Designing an antibody Fv against a dynein light chain

The target is a dynein light chain from Tetrahymena thermophila: MSKEPAQQSAGKKPTIKLADMPEDMQQDAQSITLSAIEKYTNERDIAYQIKREFERKYLGNWHCVVGKQFSSYVTHEEGYFVQLSKGPLQILLFRC

The starting Fv, with VH and VL each numbered sequentially: VH: EVQLVESGAEVVKPGASVKMSCKASGYIFRLYAMHWIKQTPGQGLEWIGAISSYDGLTSYTQKFKVKATLTSDKSSSTAYMQLSSLTSEDSAVYFCARGEDFGEEESIYWGQGTSVTVSS VL: DIVMTQSPASLTVSLGQRATISCRASKSLDGLGDSLLHWYQQRPGQPPKLLIYLVSNRASGVPARFNGSGSGTDFTLNIHPVEEEDAATYYCQHQHSAPITFGSGTKLEIK

Here is the predicted structure of the unmutated complex.
């Protein structure tokens, strides 16, 4: 069997590490990130799913980076930036 | 339950403008984009554009960039579309639709449609 | 703009038989994840209703007799067995890139 039932894979929501983003959008980022991590294991697919969901909901050009260890320096629209963590993964999500 | 209720049918003269509304309920309005779709009898569906209910950012099909203007009002959870310089080609049913959420809801919600008839 | 070409434009099928509707995109809808290709059902006097999303996933409440498949530029909706309530117009739609476009529609009639 390749995977356990979905109820067993449910985990704590991702932790906000750094945000320039309204609280309701931060909660959306946490929810969408958790769903993406539960559905995909490949970091590129997780990033694509998060970016796609945010673009559907909020429009604009969103960018997402998912990895275990990275540094970043980006330009973003004021109010459209968040960094999350879930277990070993860091997630960077922003609009520019 | 998610509901999108559009304004009533319009019969208008060529050259006029019309503004229709789409009132949303049953979800957090600012967290979902609103899309507008035109349907002409026997011709099918055309995507007009979408508006972010969060900050008003818009995206349009090129054909509609001059014809249509999308706005929204978070305080009333209502999206609006104005059509200008109406011609007989603008006679159609216009739908609003909420953008989808693949994770939780496996459906896209549509309004009932606003019929616009342009007659001389 | 990606042009979505549906065939046939209309289709008459006997109750209990198979209906097959084709949708072809003018450009590949392949990407890193699932193709953003959806099917809608529209009964007369009603708004469209999402039927199939991401090529092959049935929307909530959609019976198992509806099946989507395909990749690249070629996609298919199959209905088997066809029931009286399936009389409607069916549209494919992509979200691969802006602008979103729809197929021209296929009217299904049951005899």
């Amino acid at each position: 069997m390749s995977k356990e039932p979905a109820q067993q894979s449910a985990g704590k929501k991702p932790t906000i590490k750094l945000a320039d983003m309204p609280e309701d959008m931060q909660q959306d980022a946490q929810s969408i990130t958790l769903s993406a991590i539960e559905k995909y294991t490949n970091e590129r697919d997780i990033a694509y799913q998060i970016k796609r969901e945010f673009e559907r909901k909020y429009l604009g050009n969103w960018h997402c980076v998912v990895g275990k260890q990275f540094s970043s320096y980006v330009t973003h629209e004021e109010g459209y930036f968040v960094q999350l963590s879930k277990g070993p993964l860091q997630i960077l999500l922003f609009r520019c | 339950e998610v509901q999108l209720v559009e304004s009533g049918a319009e019969v208008v003269k060529p050259g006029a403008s019309v503004k229709m509304s789409c009132k949303a309920s049953g979800y957090i309005f600012r967290l979902y984009a609103m899309h507008w779709i035109k349907q002409t009898p026997g011709q099918g569906l055309e995507w007009i554009g979408a508006i972010s209910s969060y900050d008003g950012l818009t995206s349009y099909t090129q054909k509609f960039k001059v014809k249509a203007t999308l706005t929204s009002d978070k305080s009333s959870s209502t999206a609006y579309m104005q059509l200008s310089s109406l011609t007989s080609e603008d006679s159609a049913v216009y739908f609003c639709a909420r953008g989808e959420d693949f994770g939780e809801e496996e459906s896209i919600y549509w309004g009932q449609g606003t019929s616009v008839t342009v007659s001389s | 703009d990606i042009v979505m070409t549906q065939s046939p434009a209309s289709l008459t099928v006997s109750l209990g038989q198979r209906a097959t509707i084709s949708c072809r995109a003018s450009k590949s809808l392949d990407g890193l994840g699932d193709s953003l290709l959806h099917w809608y059902q529209q009964r007369p006097g009603q708004p469209p209703k999402l039927l199939i999303y991401l090529v092959s996933n049935r929307a909530s409440g959609v019976p198992a007799r509806f099946n989507g498949s395909g990749s690249g530029t070629d996609f298919t909706l199959n209905i088997h067995p066809v029931e009286e309530e399936d009389a409607a117009t069916y549209y494919c739609q992509h979200q691969h890139s802006a602008p979103i476009t729809f197929g021209s529609g296929t009217k299904l009639e049951i005899k």

All structures and binding outcomes here are computed predictions, and none has been measured in the laboratory.

Trial 1 makes VH L31N/Y54W/D55E. VH Leu31 rests against target Asp24 and Tyr58. VH Tyr54 lies on target Pro22, Met25 and Tyr58 and hydrogen-bonds to Asp24, while VH Asp55 hydrogen-bonds to target Tyr80 and forms a salt bridge with Arg95. The variant is far less likely to bind, by the model, and has no reliable pose. Disturbing these neighboring contacts together may be too much, but no single substitution can be blamed.

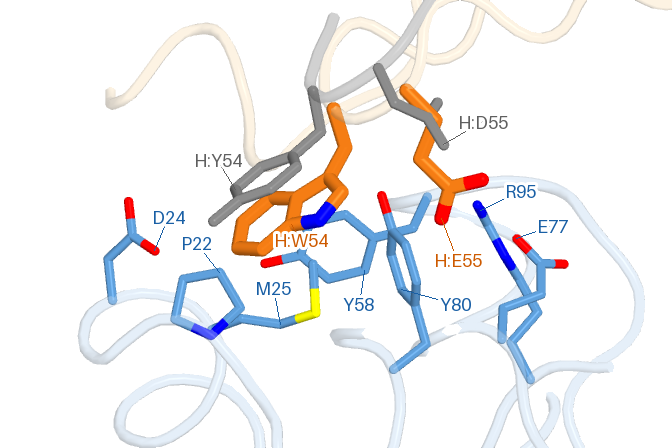
VH Y54W/D55E laid onto the starting pose near target Met25, Tyr58, Tyr80 and Arg95, with old side chains gray, new ones orange and target residues blue. Dashes in these pictures mark polar contacts in a single prediction; the description keeps to bonds found in a majority of the models.

Trial 2 combines VH D55Y with VL D34E. VH Asp55 holds target Tyr80 and Arg95, and VL Asp34 has no consistent contact. The result is a large predicted loss, again without a dependable structure. Tyrosine cannot pair with arginine by charge, which is a plausible cause, though the VL substitution may contribute.

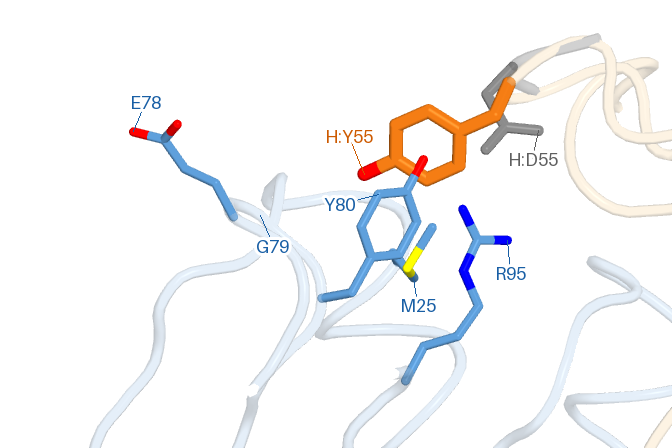
VH D55Y laid onto the starting pose near target Met25, Tyr80 and Arg95.

Trial 3 makes VH L31K/F102I, replacing the leucine beside target Asp24 and Tyr58 and a phenylalanine that grazes target Glu53. This variant is expected to be a stronger binder and becomes the parent sequence for what follows. VH Lys31 forms a salt bridge with target Asp28 and a backbone hydrogen bond to Lys57, while VH Ile102 settles against target Ile32. A positive charge beside an acid and a better hydrophobic fit could both help, apparently outweighing a lost hydrogen bond from VH Ser52 to the target backbone.

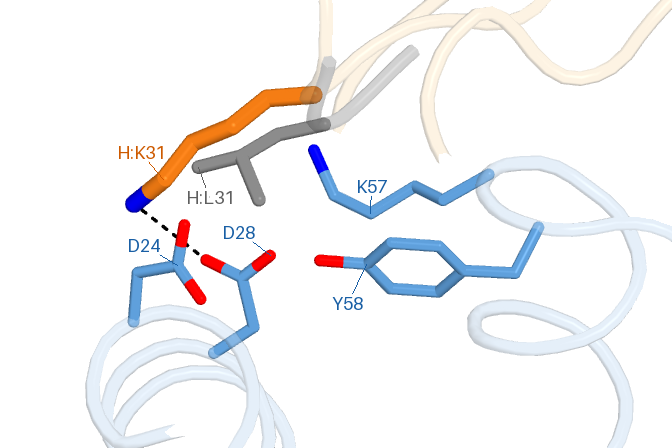
VH L31K with target Asp24, Asp28, Lys57 and Tyr58.

Trial 4 makes VL L36Y/Q95D. VL Leu36 leans on target Arg56, which VL Gln95 only brushes. The pair is predicted to strengthen binding and is carried forward. VL Tyr36 now lies against target Arg52, and VL Asp95 forms salt bridges with Arg52 and Arg56, plus a backbone hydrogen bond to Arg52. Arginines pair well with both carboxylates and aromatic rings, so either substitution could be responsible. The gain comes even though VH Ile102 slips off target Ile32.

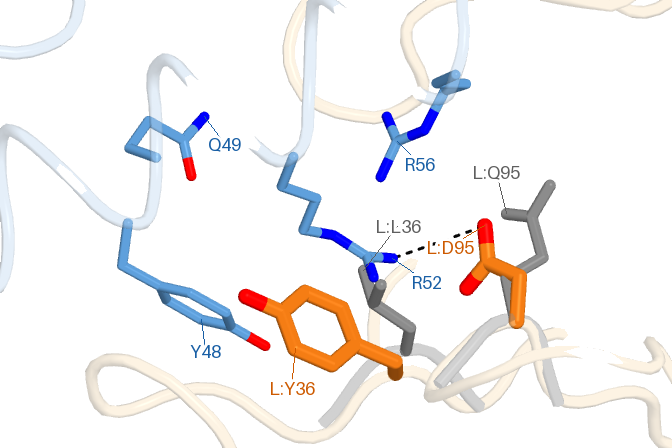
VL L36Y/Q95D with target Tyr48, Arg52 and Arg56.

Trial 5 makes VL H96Y/A98T. VL His96 skims target Arg52, and VL Ala98 has no lasting contact. The variant scores level with the parent sequence, which is kept. VL Tyr96 only grazes target Tyr48 and Arg52, and VL Thr98 stays unengaged, so the extra bulk seems to add little.

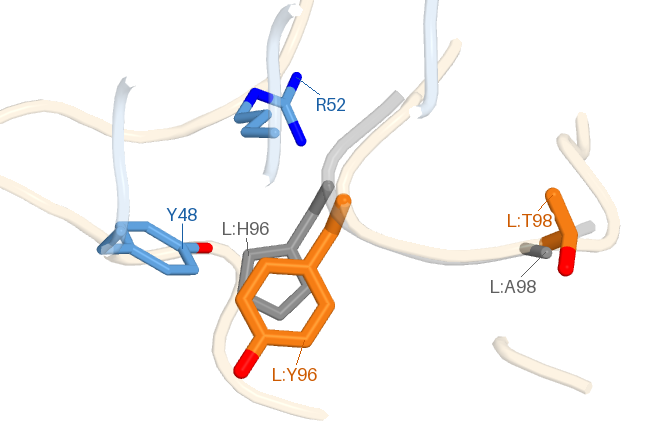
VL H96Y/A98T with target Tyr48 and Arg52.

Trial 6 makes VH Y54H/I108E. VH Tyr54 covers target Pro22, Met25 and Tyr58, whereas VH Ile108 makes no regular target contact. Predicted binding weakens sharply, and the model cannot place the variant with confidence. The smaller ring might fit poorly, or the new glutamate might unsettle CDR-H3.

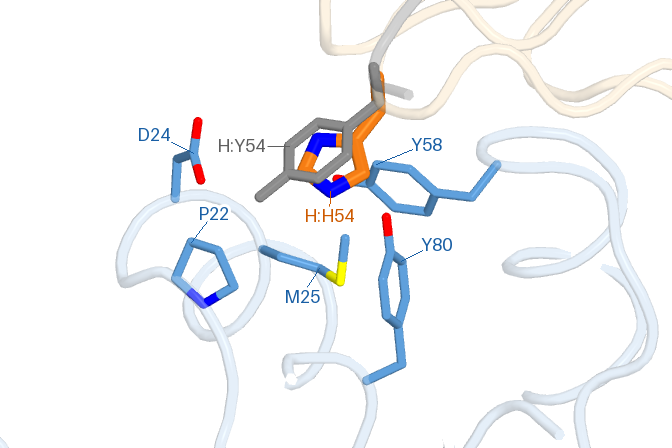
VH Y54H laid onto the parent pose near target Pro22, Met25 and Tyr58.

Trial 7 pairs VH Y54H with VL L32I. Besides the tyrosine on target Pro22, Met25 and Tyr58, it replaces a leucine lying against target Tyr40, Asp45, Tyr48 and Gln49. Predicted binding is essentially unchanged, and neither substitution is kept. VH His54 contacts target Met25, Tyr58 and Tyr80, and VL Ile32 retains most of the leucine's neighbors. Since histidine is tolerated here, VH I108E becomes the likelier cause of the loss in trial 6.

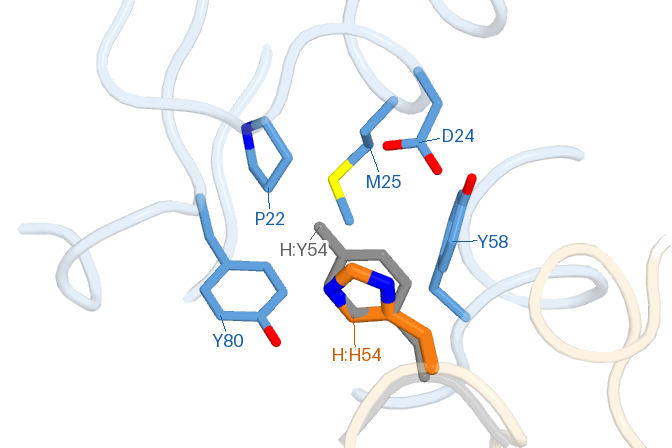
VH Y54H with target Pro22, Met25, Tyr58 and Tyr80.

Trial 8 combines VH D55P/D101L with VL L32H. VH Asp55 engages target Tyr80 and Arg95, VH Asp101 pairs with target Arg56 while sitting near the like-charged Glu53, and VL Leu32 lies by target Tyr40 and Tyr48. The variant scores far below the parent sequence. VH Pro55 hardly reaches the aspartate's partners, VH Leu101 rests on target Lys57, and VL His32 shifts to target Arg44 and Tyr48. Losing the salt bridges probably costs more than relief from repulsion returns.

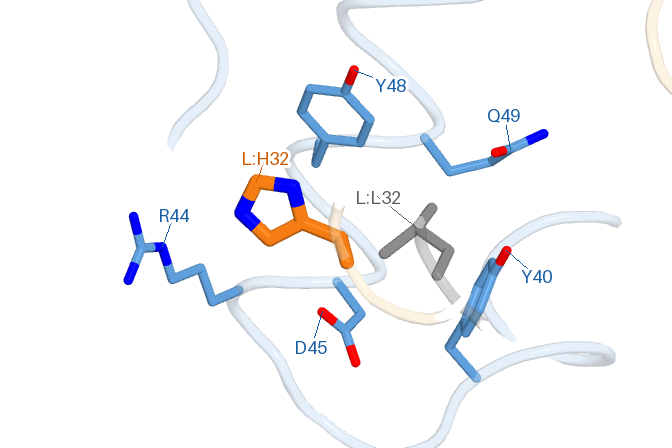
VL L32H with target Tyr40, Arg44, Asp45 and Tyr48.

Trial 9 makes VH S52T/Y54R and VL Y36H. VH Ser52 touches target Tyr58 and Leu59, VH Tyr54 covers the patch around target Met25, and VL Tyr36 lies on target Arg52. The model predicts neither gain nor loss, so the parent sequence stands. VH Thr52 keeps the serine's contacts, and VL His36 hydrogen-bonds to target Arg52. VH Arg54 gives up some packing for a salt bridge with target Asp24, perhaps an even trade.

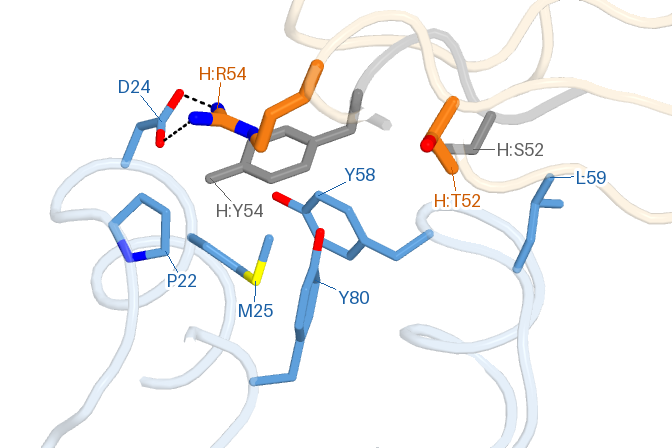
VH S52T/Y54R with target Asp24, Met25, Tyr58 and Leu59.

Trial 10 makes VH A33K/L57D, at positions that both pack against target Leu59. The variant is expected to be a much weaker binder, and no credible pose emerges. Charged groups are costly to bury against a leucine, which suggests this spot needs uncharged neighbors.

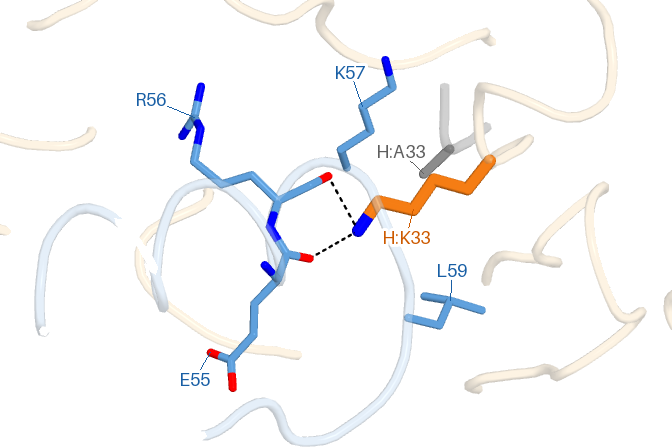
VH A33K with target Arg56, Lys57 and Leu59.

Trial 11 makes VH R30D/E104Y. VH Arg30 forms a salt bridge with target Asp24, and VH Glu104 has no stable partner. The variant is about as likely to bind as the parent sequence, by the model, and is set aside. VH Asp30 makes no steady contact, VH Tyr104 brushes target Lys3 and Arg56, and VH Lys31 loses its bridge to target Asp28. These VH salt bridges may be dispensable, or renewed packing by VH Ile102 may compensate.

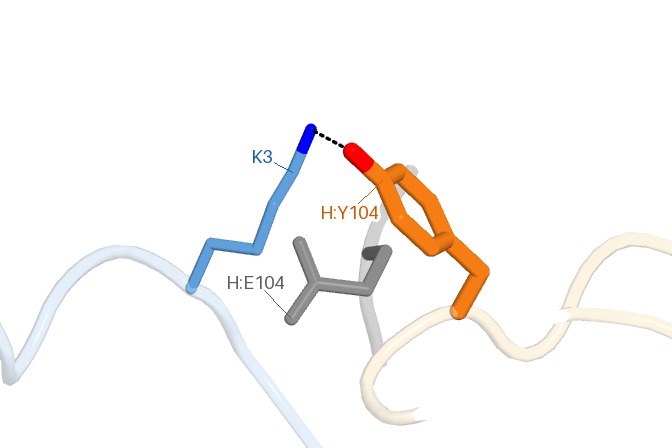
VH E104Y near target Lys3, with the parent laid onto the variant's pose.

Trial 12 combines VH R30G/I102V with VL D95S. VH Arg30 pairs with target Asp24, VH Ile102 lightly touches target Arg56, and VL Asp95 bridges to target Arg52 and Arg56. Together they are predicted to weaken binding. VH Gly30 is disengaged, VH Val102 meets target Lys57, and VL Ser95 hydrogen-bonds to target Arg52 but has no charge. Because trial 11 tolerates losing VH Arg30, the missing VL carboxylate is the leading suspect.

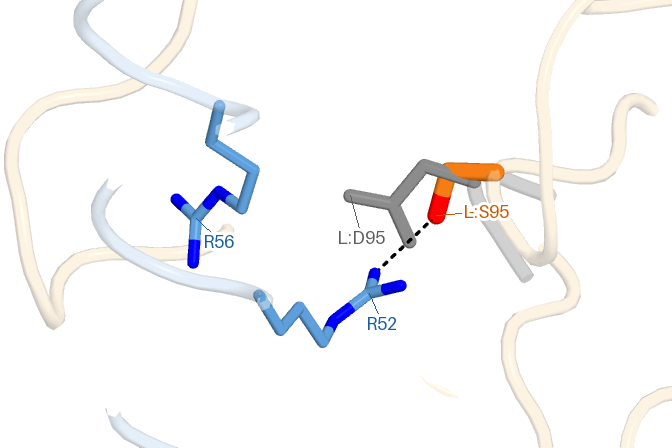
VL D95S with target Arg52 and Arg56.

Trial 13 makes VH K31R/Y54R/G103H. VH Lys31 engages target Asp28 and Lys57, VH Tyr54 packs around target Met25, and VH Gly103 has no regular contact. Predicted binding holds steady, and the parent sequence remains. VH Arg31 preserves the salt bridge but brings its charge near target Lys57. VH Arg54 pairs with target Asp24 while touching Met25 and Tyr58, and VH His103 reaches target Ser31. The arginines appear to stand in adequately for the residues they replace.

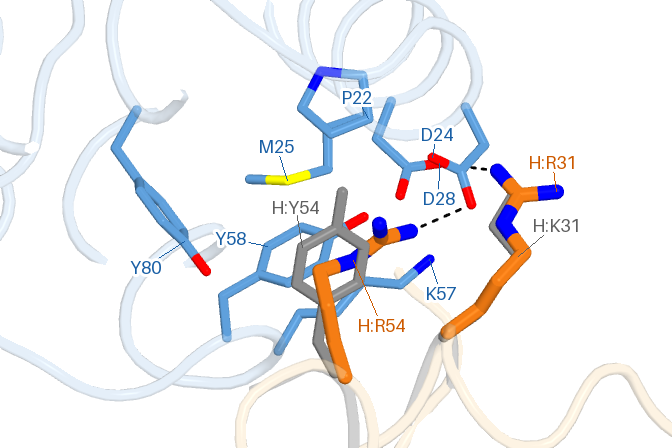
VH K31R/Y54R with target Asp24, Met25, Asp28, Lys57 and Tyr58.

Trial 14 makes VH K31W/D55L, replacing the partners of target Asp28 and Arg95 respectively. This variant scores below the parent sequence. VH Trp31 makes only glancing contact with target Asp24 and Lys57, and VH Leu55 packs against target Met25 and Tyr80. Hydrophobic contact seems a poor replacement for the polar bonds, although the two effects cannot be separated.

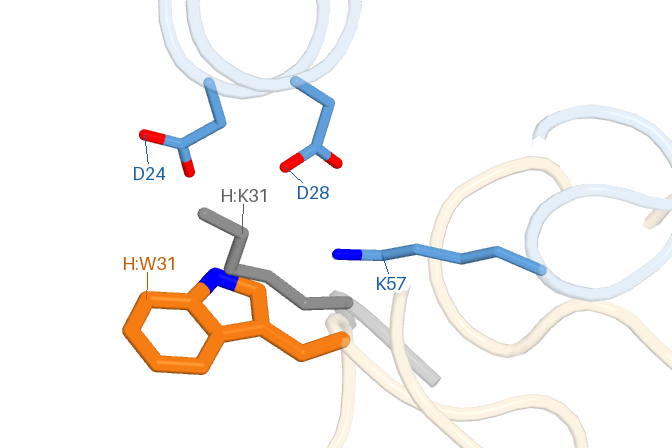
VH K31W with target Asp24, Asp28 and Lys57.

Trial 15 combines VH R30T/I51F with VL L32D. VH Arg30 pairs with target Asp24, VH Ile51 grazes target Leu59, and VL Leu32 contacts target Tyr40, Asp45, Tyr48 and Gln49. The outcome is a predicted gain, making this the parent sequence. VL Asp32 keeps most of the packing and adds a hydrogen bond to target Tyr40, while VH Thr30 and Phe51 contribute little direct contact. Elsewhere, VH Glu100 gains a salt bridge with target Arg56 and VH Lys31 loses its own with Asp28. The new hydrogen bond may help, but so may this rearrangement.

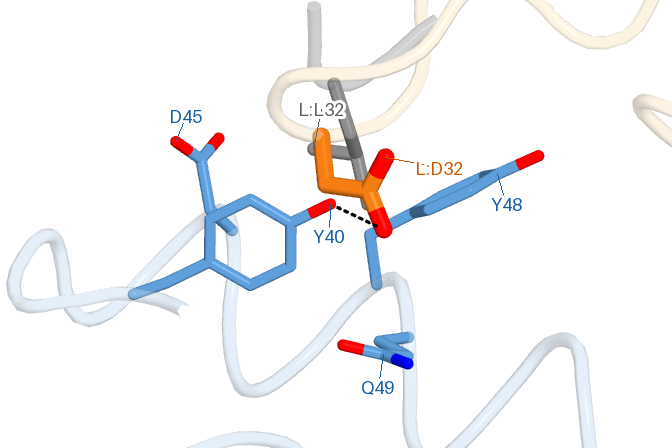
VL L32D with target Tyr40, Asp45, Tyr48 and Gln49.

Trial 16 pairs VH G99M with VL D32I. VH Gly99 has no consistent contact, and VL Asp32 hydrogen-bonds to target Tyr40. A large predicted loss follows. VL Ile32 keeps the packing without the hydrogen bond. VH Met99 makes a backbone hydrogen bond to target Arg56, but VH Glu100 loses its salt bridge there, so the added bulk may be displacing CDR-H3.

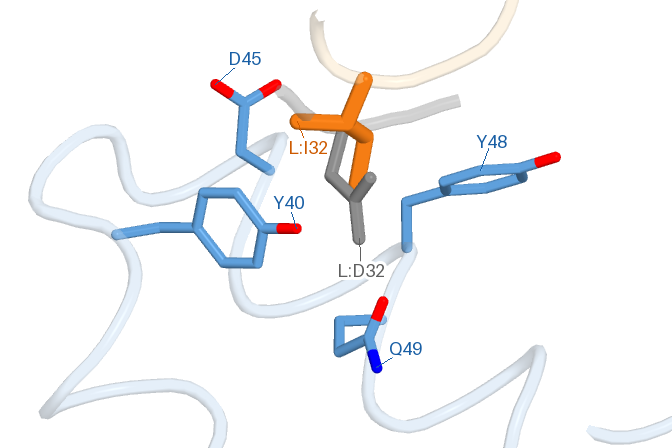
VL D32I with target Tyr40, Asp45 and Tyr48.

Trial 17 makes VH Y54H and VL D32I. VH Tyr54 now hydrogen-bonds to target Asp24 and packs on Met25 and Tyr58, while VL Asp32 holds target Tyr40. The variant is much less likely to bind, by the model. VH His54 moves to target Tyr80, and VL Ile32 bonds to target Tyr40 only through the backbone. VL Asp34 and His96 lose hydrogen bonds to target Tyr40 and Tyr48. The same histidine and isoleucine are neutral in trial 7, so this parent's advantage may depend on the polar network around VL Asp32.

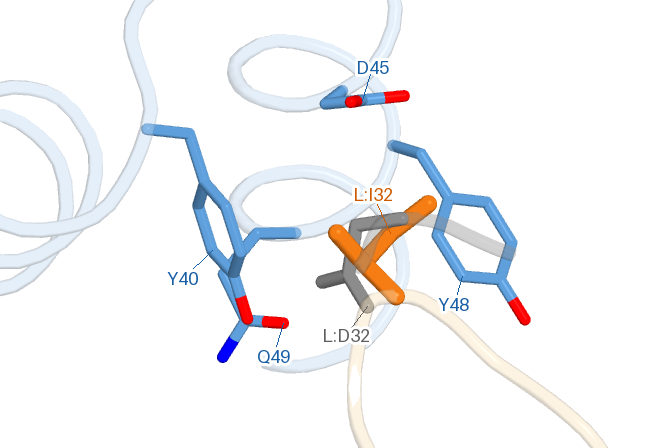
VL D32I with target Tyr40, Asp45, Tyr48 and Gln49.

The best design overall comes from trial 15. It carries VH R30T/L31K/I51F/F102I and VL L32D/L36Y/Q95D, has a confidently modelled interface, and is expected to be a much stronger binder than the start.

Its sequence is: VH: EVQLVESGAEVVKPGASVKMSCKASGYIFTKYAMHWIKQTPGQGLEWIGAFSSYDGLTSYTQKFKVKATLTSDKSSSTAYMQLSSLTSEDSAVYFCARGEDIGEEESIYWGQGTSVTVSS VL: DIVMTQSPASLTVSLGQRATISCRASKSLDGDGDSYLHWYQQRPGQPPKLLIYLVSNRASGVPARFNGSGSGTDFTLNIHPVEEEDAATYYCQHDHSAPITFGSGTKLEIK

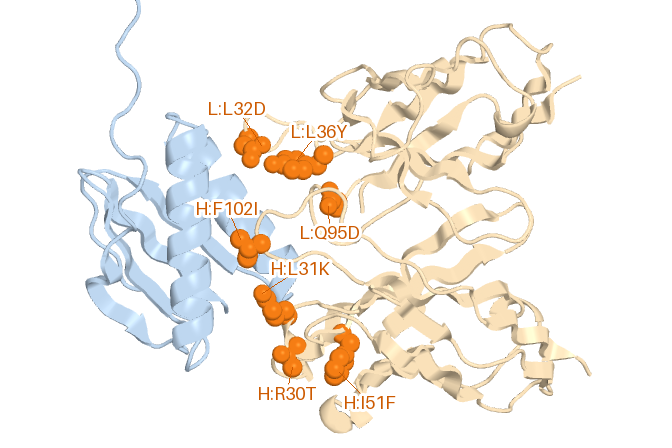
The whole final complex, with the target pale blue, the binder pale orange and side chains that differ from the start as orange spheres.

The predictions favor acidic side chains facing this target's basic residues: VH Asp55 at Arg95, VH Glu100 at Arg56, VH Asp101 at Lys57, VL Asp95 at Arg52 and VL Asp34 at Lys39. VL Asp32 adds a hydrogen bond to target Tyr40. Every variant that replaces VH Asp55 is predicted to bind less well, even with glutamate, though each includes other substitutions.

Packing supplies the rest. The model favors uncharged residues such as VH Ala33, Ala50 and Leu57 around target Leu59, VH Ile102 against target Ile32 and Phe54, and a ring at VL position 36 beside target Tyr48 and Arg52. VH Tyr54 suits target Asp24, Met25 and Tyr58, though arginine was tolerated in an earlier parent. Lysine or arginine is acceptable at VH position 31, and position 30 is permissive. The predictions argue against placing charge beside target Leu59, removing the interface aspartates and, more tentatively, adding bulk at VH position 99 or charge at VH position 108.